The starting design was a 74-residue minibinder of three helices, set against a YprB ribonuclease H-like domain-containing protein from the Patescibacteria group. All structures and outcomes here are computed predictions, and none comes from an assay.

Target sequence: MNKIIFDIETRNIFADVGSDNPADLDISVLSLYDYKTDKYYSFLQEDFDKMWPFFENADVLITFNGKHFDLPLLQKYAPFDLSRIKHLDIFQKVQESIGRKIGLDTIANQTLGEAKSANGLQAVAWWNEGKVDEIIKYCEKDVEVTKNVYEYAKENKILYFEDRNTKAKTEIKLNPETWEDRENSENDLFGSAGNNEPLTLF

Starting binder sequence: NKNLTEEEKAKVQGIYADLAGYDYYADDEKYEEYEKLVEEFAEMARSGASYEELEEKAKKVKEKRTKYMDEFIL

Modelled complex:
């Protein structure tokens, strides 16, 4: 089973493009970790022809929040349908478990003791300054953090975060034995009716 | 709101549907702040605000939405 973990940094932000659609943004760097070669790789847009074989040979794509962000954005560059590749989104698994939207930073900090030194807004600033090597370093670090969180969750069936209100280290119980065995537990649709309130004002 | 034409009411309803139908892309705290802003828009519309006032409020709510998405997602 070939697995890759990837993350994307952008050249611009949603505020710049006046949209909430990830496909309206532009990629600066994509970084991935490939389990087959045990190596990190980074690609700029001009290098994407060398990147696609990693996706084409992958049985599973692993991301944090890639369902709603990275994959919709990457699809506009891809010469094939990325949705055909099985996708494990850790952000989605956390949300399925506890009904909350928890960012990678607090999970990595509370689970692994890791602290991030930058964010995606800093990566946009680096692009504007021509500091591509800094973007690559940051993006590969995010891939490494995602990998470590994934592996911890697989082994321990749990992640942790700091609850913003209580300041307590809080458990996220997970079910990783089902992650790679089932396509789209979302298709079972239990509890999917949460957005059915009529959107009327008058 | 008697200060809106029927065409303006339809436009305001469309704006509200976009604001209120926004699905998340921010942490729980920022999402709660966003929901308060959407409710402020709705209350203005029910309380007789002009179309211009509602359009300006909607612009500010959308600016906060995109800022929160940028801070959370990026």
């Amino acid at each position: 089973m070939n697995k890759i973990i990837f993350d994307i940094e952008t050249r611009n932000i949603f505020a710049d493009v006046g949209s909430d659609n990830p496909a309206d943004l532009d990629i600066s760097v994509l970084s991935l970790y490939d389990y087959k070669t045990d190596k990190y790789y980074s690609f700029l847009q001009e290098d994407f022809d060398k990147m696609w074989p990693f996706f084409e040979n992958a049985d599973v794509l692993i991301t944090f929040n890639g369902k709603h962000f990275d994959l919709p954005l990457l699809q506009k560059y891809a010469p094939f349908d990325l949705s055909r590749i099985k996708h494990l989104d850790i952000f989605q698994k956390v949300q399925e478990s506890i009904g909350r939207k928890i960012g990678l930073d607090t999970i990595a900090n509370q689970t692994l003791g890791e602290a991030k030194s930058a964010n995606g807004l800093q990566a946009v600033a680096w692009w504007n300054e021509g500091k591509v090597d800094e973007i690559i370093k940051y993006c590969e670090k995010d891939v490494e953090v995602t990998k470590n969180v994934y592996e911890y969750a697989k082994e321990n069936k749990i992640l942790y975060f700091e609850d913003r209100n209580t300041k307590a280290k809080t458990e996220i119980k997970l079910n990783p034995e089902t992650w790679e065995d089932r396509e789209n537990s979302e298709n079972d649709l239990f509890g999917s009716a949460g957005n059915n309130e009529p959107l009327t004002l008058f | 709101n008697k200060n809106l034409t029927e065409e303006e009411k339809a436009k305001v309803q469309g704006i509200y549907a976009d604001l209120a139908g926004y699905d998340y892309y921010a942490d729980d705290e920022k999402y709660e702040e966003y929901e308060k802003l959407v409710e402020e828009f709705a209350e203005m519309a029910r309380s007789g605000a002009s179309y211009e006032e509602l359009e300006e409020k909607a612009k500010k709510v959308k600016e906060k939405r995109t800022k929160y998405m940028d801070e959370f997602i990026l």

The binder met the target in three places. Its first two helices cradled the target's C-terminal tail, L199 to F202. The loop between them and the start of helix 2 offered acidic side chains to target R100, K101 and R164. Helix 3 and the binder's last residue lay across a largely hydrophobic patch formed by target I13, F14, F69 and F91. Each mutant below was compared with the parent sequence, meaning the best design up to that point, and every mutation was in the binder.

The first mutation, L74N at the binder's C-terminus, left predicted binding essentially unchanged. Leucine had rested against target I13, F69 and G120. Asparagine gave up I13 and F69, but hydrogen-bonded to target T10, touched L121 and kept the backbone hydrogen bond with G120. Several contacts shifted elsewhere, including the loss of both salt bridges to target R164. Gains and losses may have cancelled, and leucine stayed.

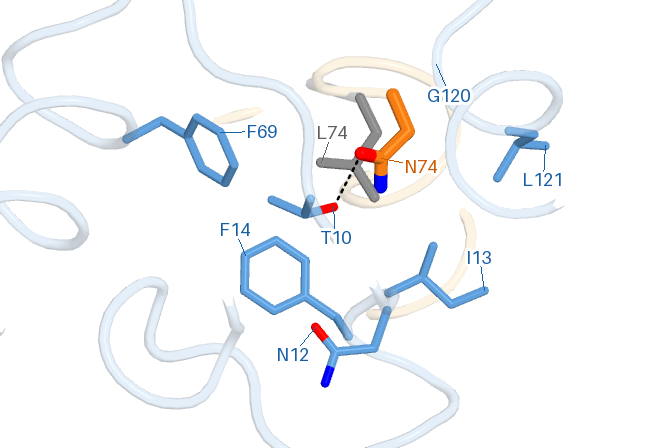
L74N beside target T10, I13, F69, G120 and L121, with the old side chain in gray, the new one in orange and target residues in blue. Throughout, dashed lines are the polar contacts of just the one model drawn; a bond that most other predictions lack is treated as absent in the text.

D23Y, in the loop after helix 1, was predicted to be tolerated, with no gain. The aspartate had formed a salt bridge with target K101, whereas tyrosine only grazed that lysine. Binder D28 picked up packing and a backbone hydrogen bond with K101, which may have compensated. The mutation was not kept.

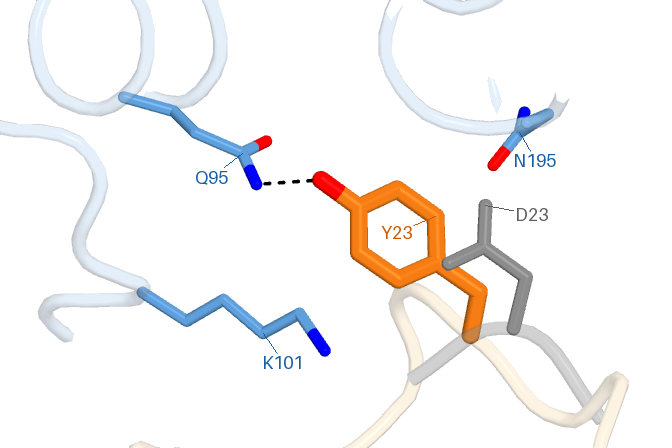
D23Y with target Q95, K101 and N195.

Histidine at the same position, D23H, also scored level with the parent sequence. It made no lasting contact with the target, and binder D28 again gained a backbone hydrogen bond to target K101. D23 remained, although the two mutants together suggested that its salt bridge was dispensable.

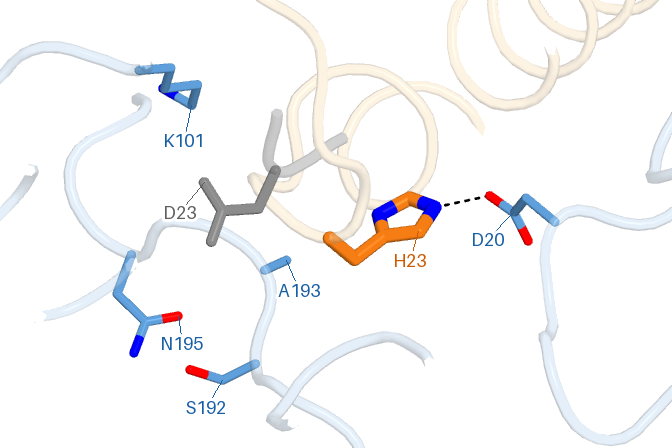
D23H with target D20, K101, S192, A193 and N195.

I73M, at the end of helix 3, was predicted to bind more tightly. Methionine lay against target F14 and F69, just as isoleucine had. Elsewhere, binder T66 reached target A15 and binder D28 gained the backbone bond to target K101, but both had also appeared with D23Y to no benefit. A flexible, unbranched side chain may have suited the helix and the two aromatic rings better, though the contacts alone did not explain the gain. I73M became part of the parent sequence.

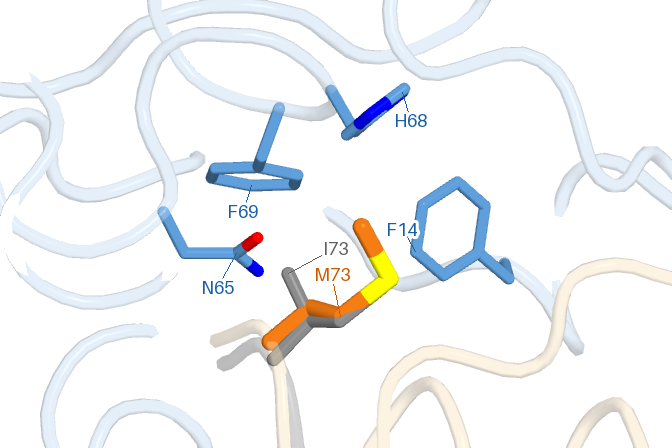
I73M with target F14, N65, H68 and F69.

With Q13I, in helix 1, predicted binding stayed about the same. In the model of the current parent sequence, glutamine leaned on target L201, while isoleucine leaned on the neighbouring F202. Binder R46 gained a hydrogen bond to the backbone of target L201, and binder Y16 lost touch with target T200. This looked like an even trade along the tail, and Q13 was retained.

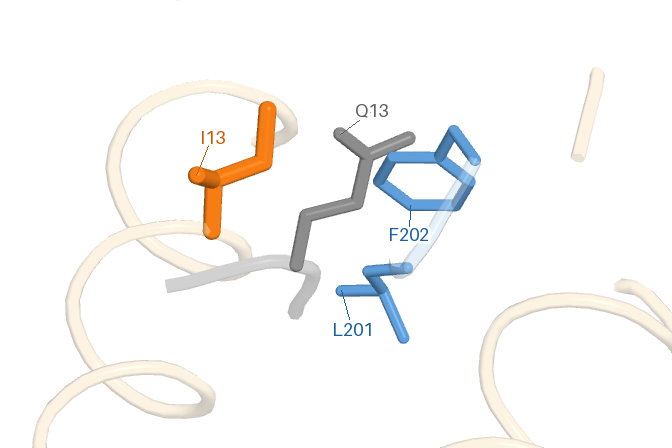
Q13I with target L201 and F202.

The L74G mutant was inferior by the score. Glycine made a backbone hydrogen bond with target G120, but had no side chain to replace leucine's packing against target I13, F69 and G120. Since asparagine had been tolerated, the position seemed to need a side chain that engaged the target, whether through nonpolar or polar contacts. Glycine's flexibility may also have loosened the chain end. Leucine was kept.

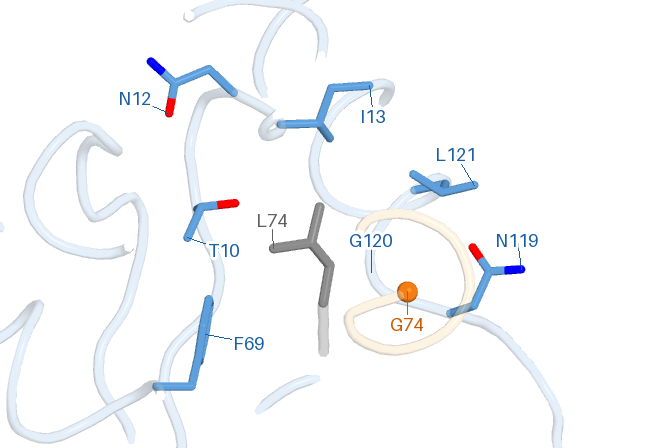
L74G with target T10, I13, F69, G120 and L121.

Y25D, in the acidic loop, made no appreciable difference to predicted binding. Like tyrosine, aspartate touched target H68 and hydrogen-bonded to it, and it added contact with target F91 and a salt bridge to K101. Binder D28 meanwhile lost its backbone bond to that lysine. Surface salt bridges often barely repay the cost of shedding water, which may have been the case here. The parent sequence kept Y25.

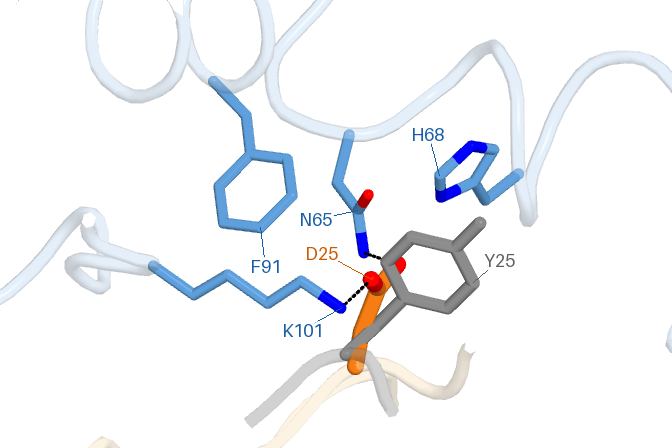
Y25D with target N65, H68, F91 and K101.

Predicted binding was improved by T66Y, in helix 3. Threonine had touched only target F14 and A15. Tyrosine kept both, extended along the target loop of G18, S19 and D20, and hydrogen-bonded to the backbone of G18. The likely advantage was that a broad ring with a polar tip could cover surface beyond threonine's reach while also satisfying a backbone group. T66Y was carried forward alongside I73M.

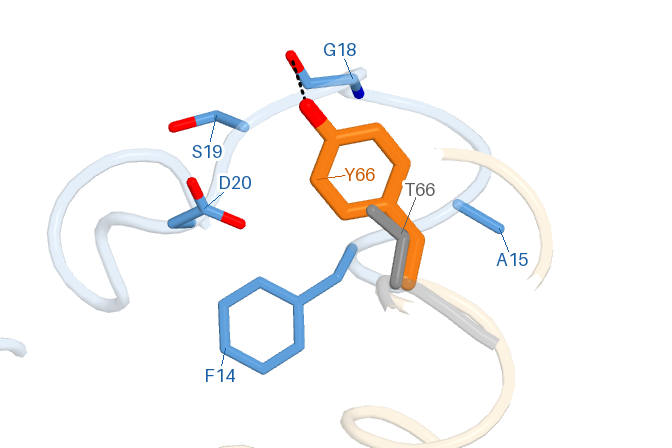
T66Y with target F14, A15, G18, S19 and D20.

A17M, in helix 1, was neutral by the score. Alanine had only brushed target L199, and the longer methionine did no more, while binder Q13 lost its packing against target L201. The added hydrophobic bulk apparently found nothing to fill, so alanine stayed.

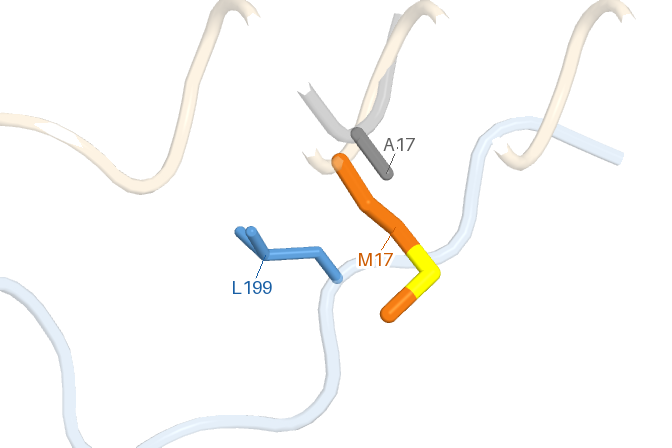
A17M with target L199.

D70E, in helix 3, was predicted to bind more weakly. Aspartate had sat against target I13 and F14 and hydrogen-bonded to the backbone of F14 and A15. Glutamate preserved all of this, and binder Y66 even gained a hydrogen bond to the backbone of target S19, so the contacts did not account for the loss. Possibly the extra methylene made the same bonds attainable only with strain. The mutation was dropped.

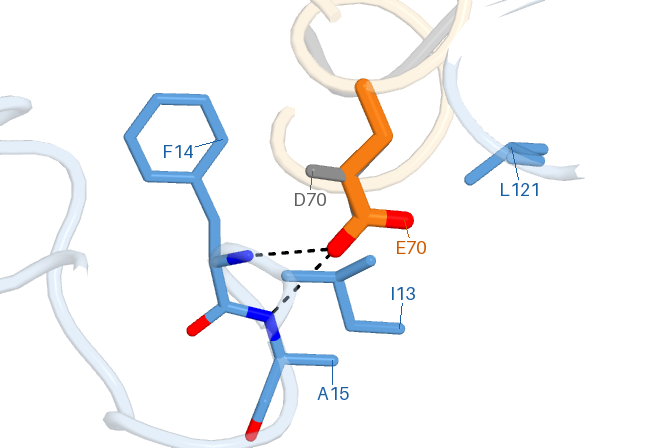
D70E with target I13, F14, A15 and L121.

One residue earlier, M69N was predicted to be tolerated. Methionine had touched target F14 and D20, and asparagine kept only F14. Binder A20 lost contact with target L199, but a close approach between the like charges of binder D18 and target D20 also disappeared. Methionine's full length seemed unnecessary, though with no gain from the change, M69 remained.

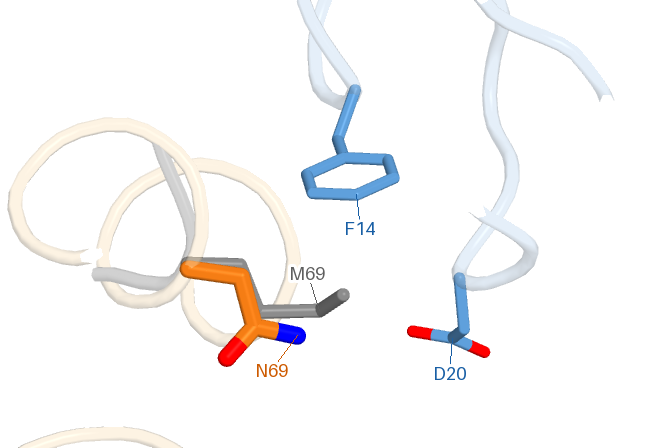
M69N with target F14 and D20.

Predicted binding was greatly reduced by D70N. Asparagine still lay against target I13 and F14 and bonded to the backbone of F14, but the hydrogen bond to A15 was gone. A carboxylate can accept hydrogen bonds from consecutive backbone NH groups through its two oxygens, whereas an amide replaces one oxygen with a donor and carries no charge. Taken with D70E, this suggested that the site needed both the carboxylate and aspartate's short reach. D70 stayed.

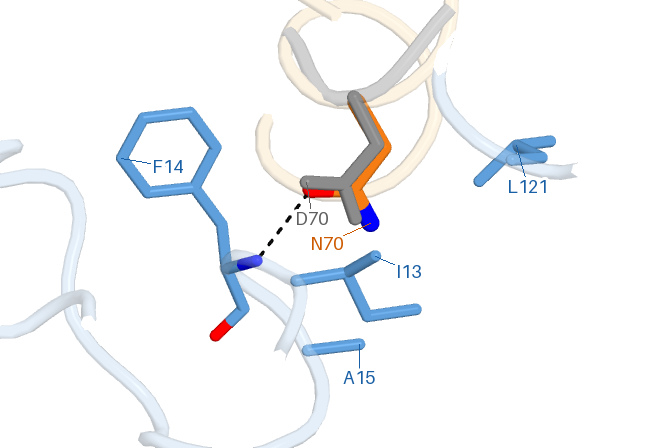
D70N with target I13, F14, A15 and L121.

M73S scored about the same as the parent sequence. Serine kept contact with target F69 and lost F14, while binder F72 gained target N65 and binder L4 gained target F202. That so small a residue could match methionine argued against hydrophobic bulk as the reason for the earlier I73M gain. Removing isoleucine's beta branch fitted both results better, although serine was tested only with Y66 present. Methionine was retained.

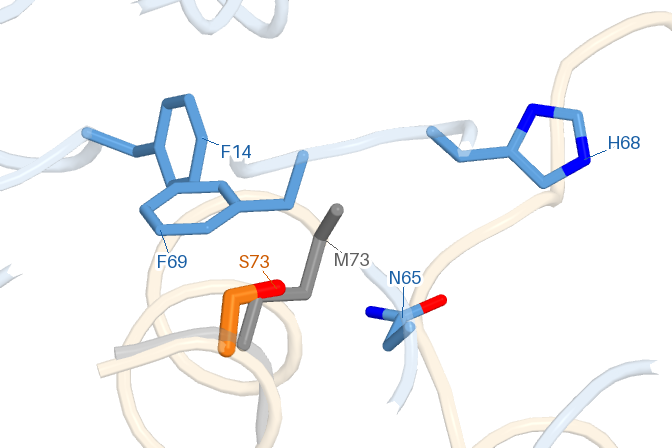
M73S with target F14, N65, H68 and F69.

The Y24L mutant, altered in the acidic loop, was superior by the score. Tyrosine had rested on target H68, whereas leucine only skimmed target K101, and no other contacts changed. The contacts therefore offered no explanation, though a smaller residue may have let the loop settle more comfortably. Y24L joined the parent sequence.

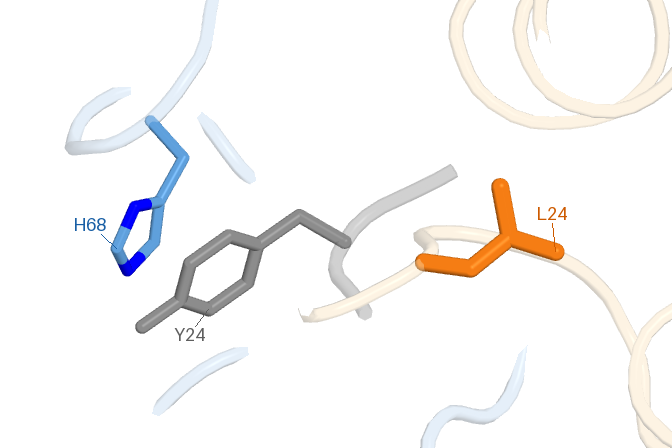
Y24L with target H68.

Y66R, in helix 3, was predicted to be severely damaging. Arginine still reached target F14, A15, G18 and S19, but lost the contact with D20 and the hydrogen bond to the G18 backbone. It formed no salt bridge with D20 despite its positive charge. With threonine also inferior here, the rigid ring and well-placed hydroxyl of tyrosine probably mattered more than length alone. Y66 was kept.

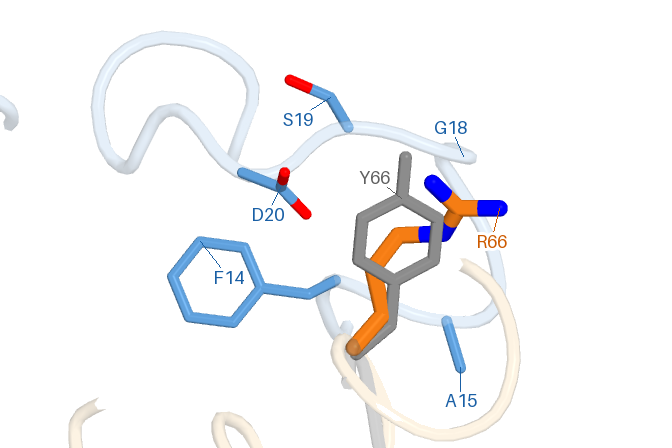
Y66R with target F14, A15, G18, S19 and D20.

The best design overall carried Y24L, T66Y and I73M. It was far superior to the starting design by the score, and its interface was predicted with confidence.

Final binder sequence: NKNLTEEEKAKVQGIYADLAGYDLYADDEKYEEYEKLVEEFAEMARSGASYEELEEKAKKVKEKRYKYMDEFML

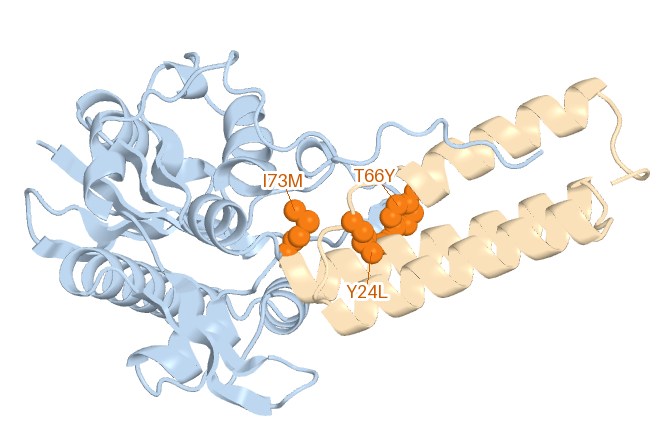
The whole final complex, with the target in pale blue, the binder in pale orange and the side chains from Y24L, T66Y and I73M as orange spheres.

The predictions favored, above all, a close fit between binder helix 3 and the target stretch from I13 to D20. That meant aspartate at binder position 70, bonding to the backbone of target F14 and A15, and tyrosine at 66, covering the adjacent loop and bonding to target G18. Near target F69, position 73 did well with methionine or serine, neither of them beta-branched, and position 74 with a side chain that engaged the target, either leucine or asparagine. In the binder's loop, leucine was preferred to tyrosine at 24, for reasons that remained unclear.

Binder K9, V12, Q13, Y16 and A45 held the target's tail in the final model, and the acidic residues at 23 and 27 to 29 paired with target K101, R100 and R164. Most of these were never mutated, so their importance was untested, while positions 13, 17, 23, 25 and 69 accepted the substitutions tried without benefit. The changes the predictions argued against were glycine at 74, a longer acid at 70 and, most strongly, asparagine at 70 or arginine at 66.